Substitutions in an antibody Fv designed against a Nesterenkonia glycerol operon regulatory protein

The Fv covered a largely helical surface of the glycerol operon regulatory protein from Nesterenkonia, comprising a small hydrophobic patch, two glutamates, several hydroxyl side chains and an arginine on a neighbouring strand. All structures and binding effects described here were predicted, not measured.

Target sequence: MQSVDRALEILEVIHAHGGQLSLSELATQTGLPAPTAHRLLRTMIAKGYIRQLANRSYCLGEKLILLGEAAAARA

Starting Fv: VH: EVQLVESGGGLIQPGGSLRLSCVVSGFTISKYSMSWIRQAPGKGLEWVSVINNKGQIHYADSVKGRFTISRDSSQNTLYLQMNSLRAEDTAVYYCARVYYGPDAWGQGTLVTVSS VL: DIQMTQSPSPLSASVGDRVTITCQASQDIVNVVNWYQQKPGKAPKLLIHDADRLEAGVPSRFSGSGSGTDFTFTISSLQPEDIATYYCQQSFDYPSTFGGGTKVEIK

Structure prediction before any mutation:
């Protein structure tokens, strides 16, 4: 499933690169066309997995904290 | 220090072939997107091709089917194989590293396609 | 393909003038626009990426703005060393494309 793989890669790339990246950086790092990356980012923002910062960069969203706490509880 | 050095330009007849090389230092070529951009004498900049860090390749329509971008990570070198050259391919060819866009450029190598 | 319409071309100004160059994209490109300076006989140099982010070491008199389709590059006080041709570039979608360039000259 390409869309799921792409969305997960966006999350992982942000984590690996200091916690925030611009659209152009995300497109470069993932190899996605910027229109594709932008569309995925908007969906992930709507779902709380990504947040856009005032400088237009993207960072990990609050939903990941909740999911991470649930995963940690079972470890 | 980041450096990019192009070579392989020269005078060639229409229909001929040339291979351009770009040797890079100061970074690992396979970790970045790499691009060729050209500039005809007295004209503006024209994007030619890119190979990204995942090996995905894109070309300008004007060169599709005639030009092939490639890289050799062991030699830290980017290549542009140019076949079926035309007069309108006459330009200085720049090699560039891409992060936000072409953020580091070589000095360029001149390709002249003329009878 | 996304076309970048750059104006003016050419531009003539005096030292100390505020210089403004614009680029209009043929479709929404968010903020994925870069600005380059090219001096005669030299390779282009990236000045601004992502519409308004200055590259390290670039003087603060250079700035950029815009979003969507309309983008502006500004030199707040033109210096003699700023004589060059300036290009915008969209890196939003393939093929990437440049504006036609603006040659900035001193009166």
């Amino acid at each position: 499933m390409q869309s799921v793989d792409r969305a997960l890669e966006i999350l992982e790339v942000i984590h690996a690169h200091g916690g925030q990246l611009s659209l152009s950086e995300l497109a470069t790092q993932t190899g996605l066309p910027a229109p594709t990356a932008h569309r995925l980012l908007r969906t992930m923002i709507a779902k709380g997995y990504i947040r856009q910062l005032a400088n237009r960069s993207y960072c990990l969203g609050e939903k990941l904290i909740l999911l991470g706490e649930a995963a940690a509880a079972r470890a | 220090e980041v450096q990019l050095v192009e070579s392989g330009g020269g005078l060639i007849q229409p229909g001929g072939s040339l291979r351009l090389s770009c040797v890079v230092s100061g970074f690992t070529i396979s970790k970045y997107s790499m691009s060729w951009i050209r500039q005809a004498p007295g004209k503006g900049l024209e994007w030619v091709s890119v190979i990204n860090n995942k090996g995905q390749i894109h070309y300008a329509d004007s060169v599709k089917g005639r030009f092939t971008i490639s890289r050799d990570s062991s030699q830290n070198t980017l290549y542009l194989q140019m076949n079926s050259l035309r007069a309108e391919d006459t330009a200085v060819y720049y090699c560039a590293r891409v992060y936000y866009g072409p953020d580091a450029w070589g000095q360029g190598t001149l390709v002249t396609v003329s009878s | 393909d996304i076309q970048m319409t750059q104006s003016p071309s050419p531009l003539s100004a005096s030292v100390g003038d505020r210089v403004t160059i614009t680029c209009q994209a043929s479709q929404d490109i968010v903020n994925v626009v870069n600005w380059y300076q090219q001096k005669p006989g030299k390779a282009p140099k990236l000045l601004i990426h992502d519409a308004d982010r200055l590259e390290a070491g670039v003087p603060s008199r250079f700035s950029g703005s815009g979003s969507g389709t309309d983008f502006t590059f500004t030199i707040s006080s033109l210096q003699p060393e700023d004589i060059a041709t300036y290009y915008c570039q969209q890196s939003f979608d393939y093929p990437s494309t440049f504006g036609g360039g603006t040659k900035v000259e001193i009166k």

The prefixes H: and L: mark heavy- and light-chain residues; target residues have no prefix. Numbering is sequential along each chain. Each mutant was made from and compared with the baseline, the best design up to that point.

Mutant 1. With H:K54V+L:V32Y+L:F92G, predicted affinity fell sharply. In the starting Fv, H:K54 formed a salt bridge with E9 and lay against T30, L:V32 contacted L23, and L:F92 covered L23, A34 and P35. The mutant could not be placed reliably, so blaming the lost charge or aromatic ring remained conjecture.

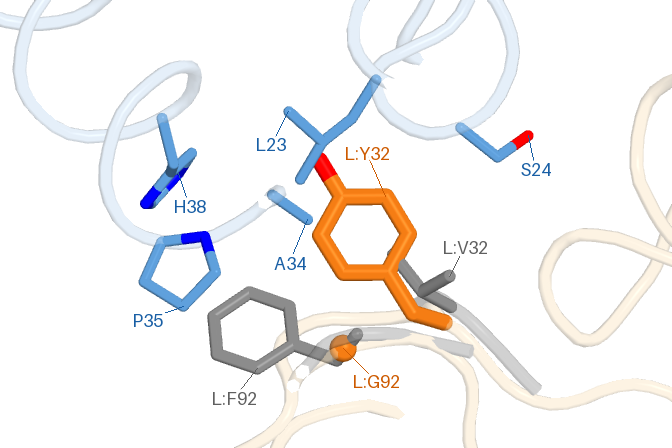
L:F92G+L:V32Y overlaid on the baseline pose near L23, A34 and P35, with old side chains gray, new ones orange and target residues blue. In every panel, a dashed line is a polar contact in that particular model; only those that persist from model to model count as bonds in the text.

Mutant 2. H:Y99R+L:N31D+L:F92W was predicted to stabilize the complex and became the baseline. L:D31 kept the asparagine's packing against R56 and added a salt bridge, while the larger ring of L:W92 reached H38 as well as L23, A34 and P35. H:R99 retained the backbone hydrogen bond to T28 but gave up the tyrosine's contacts with E25, a loss the gains apparently outweighed.

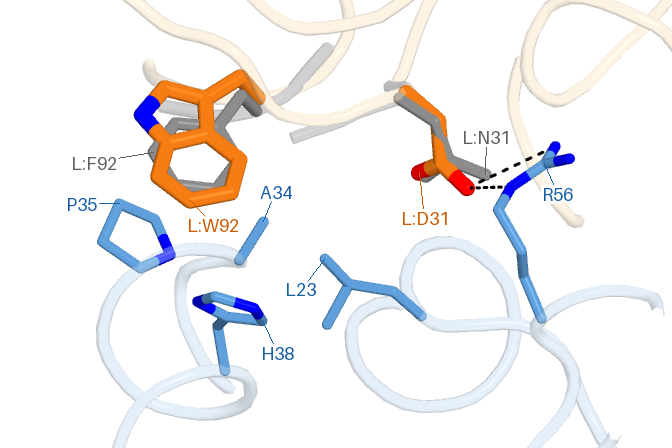
L:F92W+L:N31D with L23, A34, P35, H38 and R56.

Mutant 3. The predicted effect of L:D31S+L:D52E+L:W92N was strongly negative. Both aspartates had formed salt bridges with R56, and the tryptophan had covered the hydrophobic patch. No dependable pose emerged, but serine lacks the charge and asparagine the broad nonpolar face that those contacts used.

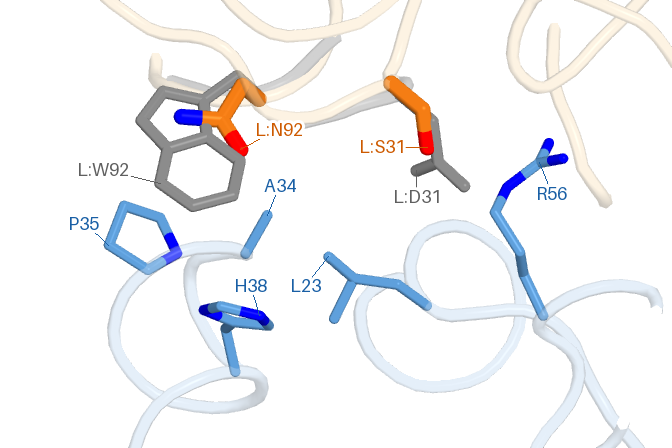
L:W92N+L:D31S overlaid on the baseline pose near P35, H38 and R56.

Mutant 4. Predicted affinity rose with H:I29V+H:S33A+H:V98I, and all three substitutions were carried forward. Before and after, H:29 had no stable target contact, and H:33 and H:98 only grazed T28. The contacts did not explain the gain.

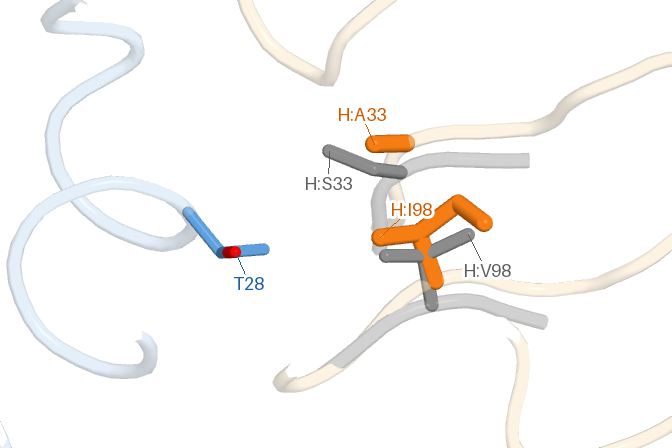
H:S33A+H:V98I beside T28.

Mutant 5. L:V33F+L:R53K+L:S91N had a positive predicted effect and became the baseline. L:K53 kept the hydrogen bond to the N55 backbone, trading one to S57 for packing against N55. L:33 still had no stable contact, and L:91 still only brushed A34. Nearby, L:V32 gained S24 and L:W92 lost L23. No single substitution could be credited.

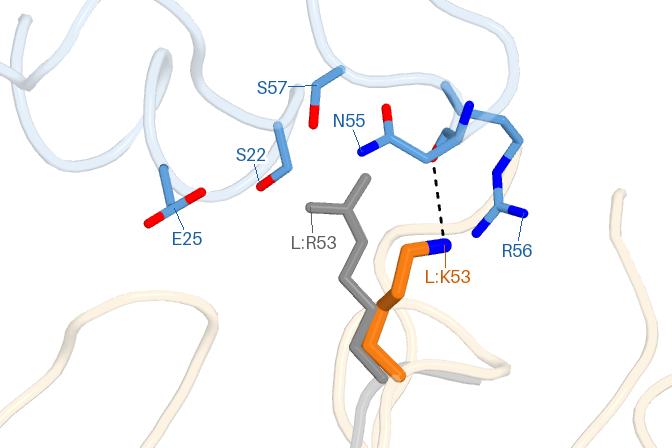
L:R53K among S22, E25, N55, R56 and S57.

Mutant 6. H:N52S+H:R99P+L:V32P was predicted to destabilize the complex severely. The backbone hydrogen bond from H:99 to T28 disappeared, plausibly because proline has no amide hydrogen and constrains the loop. L:P32 kept L23 but lost S24, and H:S52 lost a marginal contact with G31. H:N53 also lost its bond to the Q29 backbone.

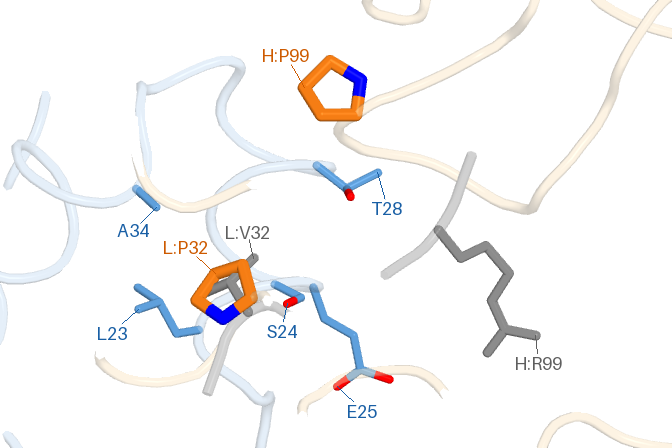
L:V32P+H:R99P with L23, S24 and T28.

Mutant 7. H:Y32N+H:R99I+L:K53R left predicted affinity essentially unchanged, and the baseline was retained. H:I99 preserved the bond to T28, consistent with a contact that needs the backbone rather than a particular side chain. L:R53 engaged N55 as the lysine had, and neither residue at H:32 made stable contact.

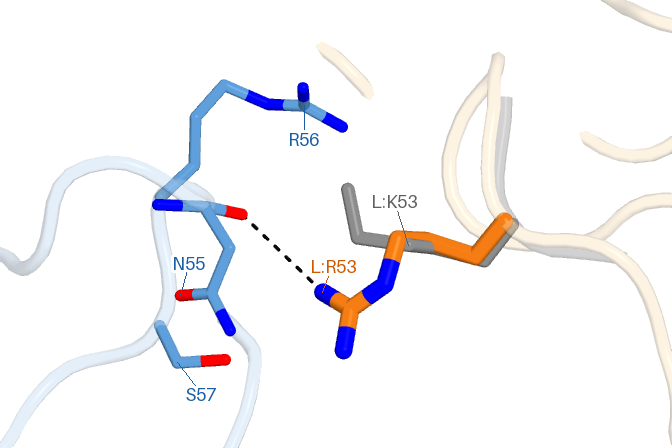
L:K53R beside N55, R56 and S57.

Mutant 8. For H:N52S+H:K54R+L:D31S, predicted affinity fell steeply. H:R54 reproduced the lysine's contacts with E9 and T30, whereas L:S31 lost both the salt bridge and the packing with R56. The missing carboxylate was the likeliest cause, although H:S52 again lost its light contact with G31.

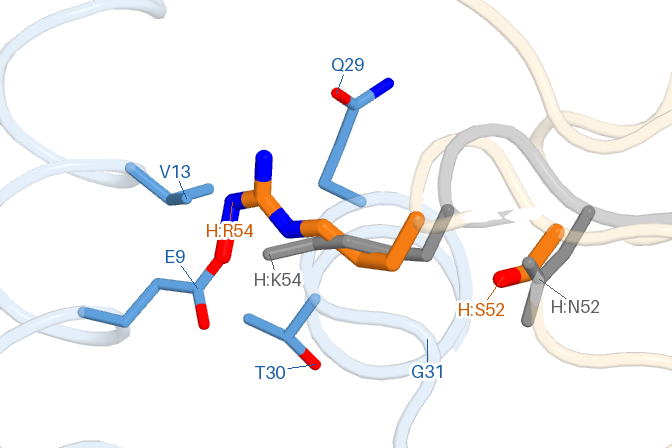
H:K54R+H:N52S with E9, T30 and G31.

Mutant 9. H:N53D+L:D50V+L:D52H had a large negative predicted effect. In the baseline, H:N53 bonded to the Q29 backbone, L:D50 hydrogen-bonded to S22 and S24, and L:D52 paired with R56. The mutant's pose was uncertain, but removing two carboxylates from this polar site was probably costly.

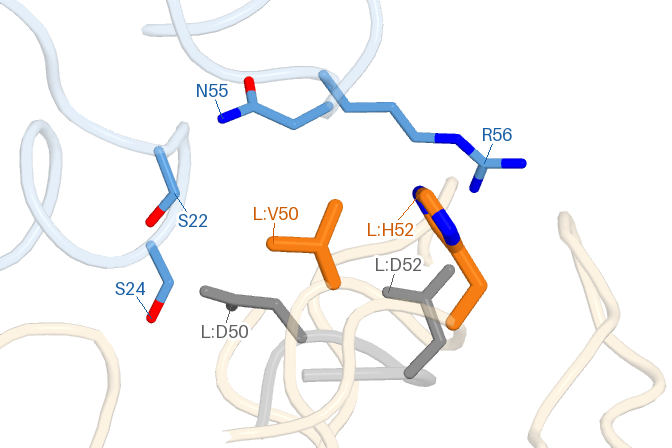
L:D50V+L:D52H with S22, S24, N55 and R56.

Mutant 10. H:Y100E+L:V32L+L:A51S was predicted to destabilize the complex greatly. Where H:Y100 had rested against E25, glutamate brought two negative charges together, suggesting repulsion. L:L32 kept the valine's partners and L:51 still only skimmed R56, but L:V30 lost L23 and L:D50 lost its bond to S22.

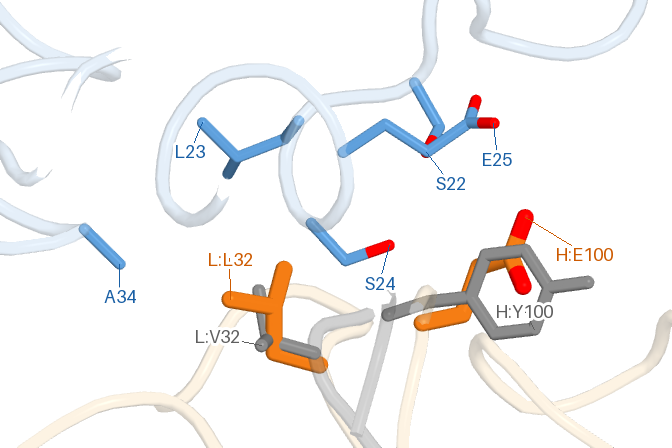
L:V32L+H:Y100E with S22, L23, S24 and E25.

Mutant 11. Predicted affinity fell far below the baseline with H:N53Q+L:D50Y+L:K53R. L:Y50 lay against S22, L23, S24 and R56 and bonded to the target backbone, but the aspartate's bonds to both serines were gone. L:V30 lost L23 and L:V32 lost S24, perhaps crowded by the ring. H:Q53 bonded to the backbone of T28 instead of Q29, and L:R53 exchanged N55 packing for a bond to S57.

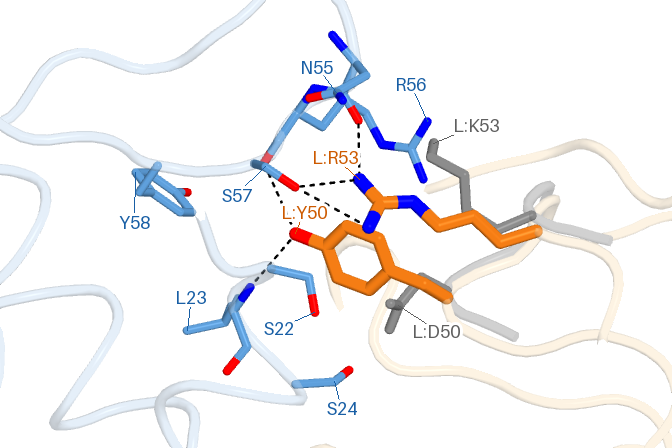
L:D50Y+L:K53R with S22, L23, S24, N55 and R56.

Mutant 12. The predicted effect of L:V30L+L:D31N+L:K53R was strongly negative. L:N31 still lay against R56 but, being neutral, formed no salt bridge. L:L30 kept H38 and lost L23, while L:W92 lost H38. Because L:R53 kept the N55 contacts and had been tolerated in mutant 7, the other two substitutions were more suspect.

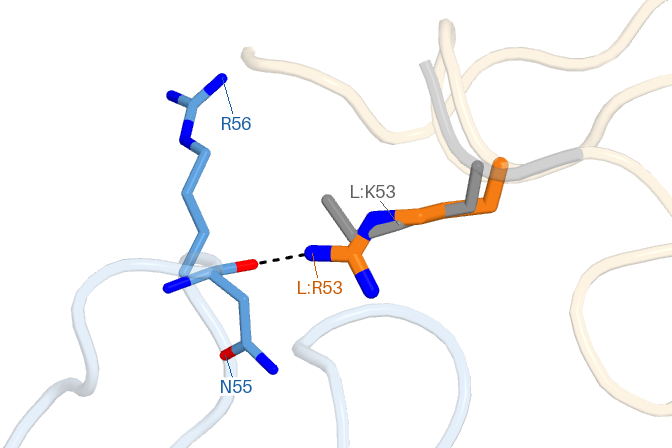
L:K53R beside N55 and R56.

Mutant 13. With H:A33G+H:R99G+L:D31N, predicted affinity fell. L:N31 lost the salt bridge and only grazed R56 and L23. H:G33 lost a faint contact with T28, whereas H:G99 kept its backbone bond there. The lost charge, and possibly the flexibility of two glycines, could account for the decline.

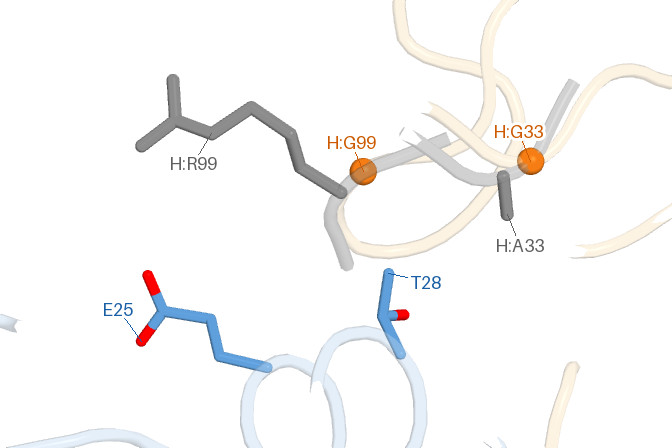
H:R99G+H:A33G with E25 and T28.

Mutant 14. H:I98T+L:V32Q+L:D52G was predicted to destabilize the complex severely. L:G52 lost the salt bridge to R56, and the neighbouring bonds from L:D50 to R56 and L:K53 to N55 also vanished, suggesting a loosened loop. L:Q32 still met L23 and S24, though with a polar side chain, and H:T98 no longer brushed T28.

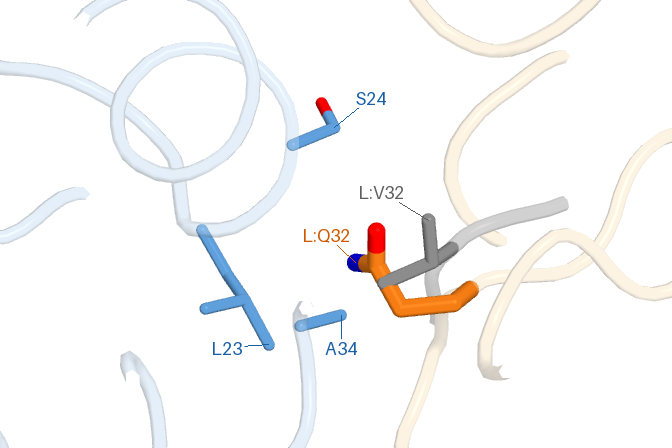
L:V32Q with L23, S24 and A34.

Mutant 15. For H:I98G+H:Y100K+L:D50L, predicted affinity fell sharply. L:L50 kept its backbone bond to R56, but its nonpolar side chain could not bond to S22 or S24. H:K100 lost the tyrosine's packing against E25 and formed no salt bridge despite the complementary charge. H:98 stayed in marginal contact with T28.

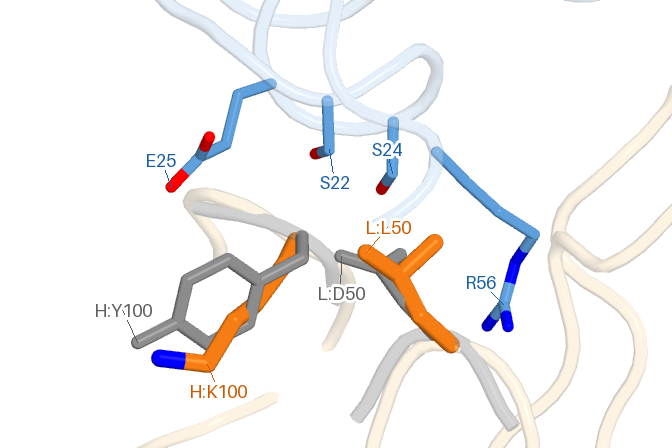
L:D50L+H:Y100K with S22, S24, E25 and R56.

The best design overall was mutant 5, with predicted affinity far above that of the starting Fv. It carried H:I29V+H:S33A+H:V98I+H:Y99R+L:N31D+L:V33F+L:R53K+L:S91N+L:F92W, and its interface was modelled with confidence.

Final Fv: VH: EVQLVESGGGLIQPGGSLRLSCVVSGFTVSKYAMSWIRQAPGKGLEWVSVINNKGQIHYADSVKGRFTISRDSSQNTLYLQMNSLRAEDTAVYYCARIRYGPDAWGQGTLVTVSS VL: DIQMTQSPSPLSASVGDRVTITCQASQDIVDVFNWYQQKPGKAPKLLIHDADKLEAGVPSRFSGSGSGTDFTFTISSLQPEDIATYYCQQNWDYPSTFGGGTKVEIK

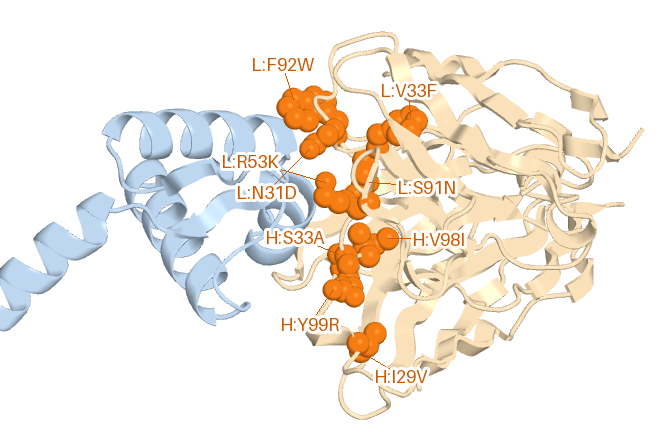
The final complex, with the target pale blue, the Fv pale orange and side chains that differ from the start as orange spheres.

Because substitutions always came in threes, the preferences of individual positions remained inferences. The predictions favored three light-chain aspartates: L:D31 and L:D52 pairing with R56, and L:D50 bonding to S22 and S24. Over L23, A34, P35 and H38, they favored compact valines at L:30 and L:32 and a large aromatic ring at L:92. Lysine or arginine served both at L:53, against N55, and for the salt bridge from H:54 to E9. Tyrosine at H:100 suited E25, and H:99 needed a backbone able to bond to T28. The predictions argued against replacing any of the three aspartates, even for more extensive packing, and against a small residue at L:92, a larger one at L:32, proline at L:32 or H:99, and either charge at H:100.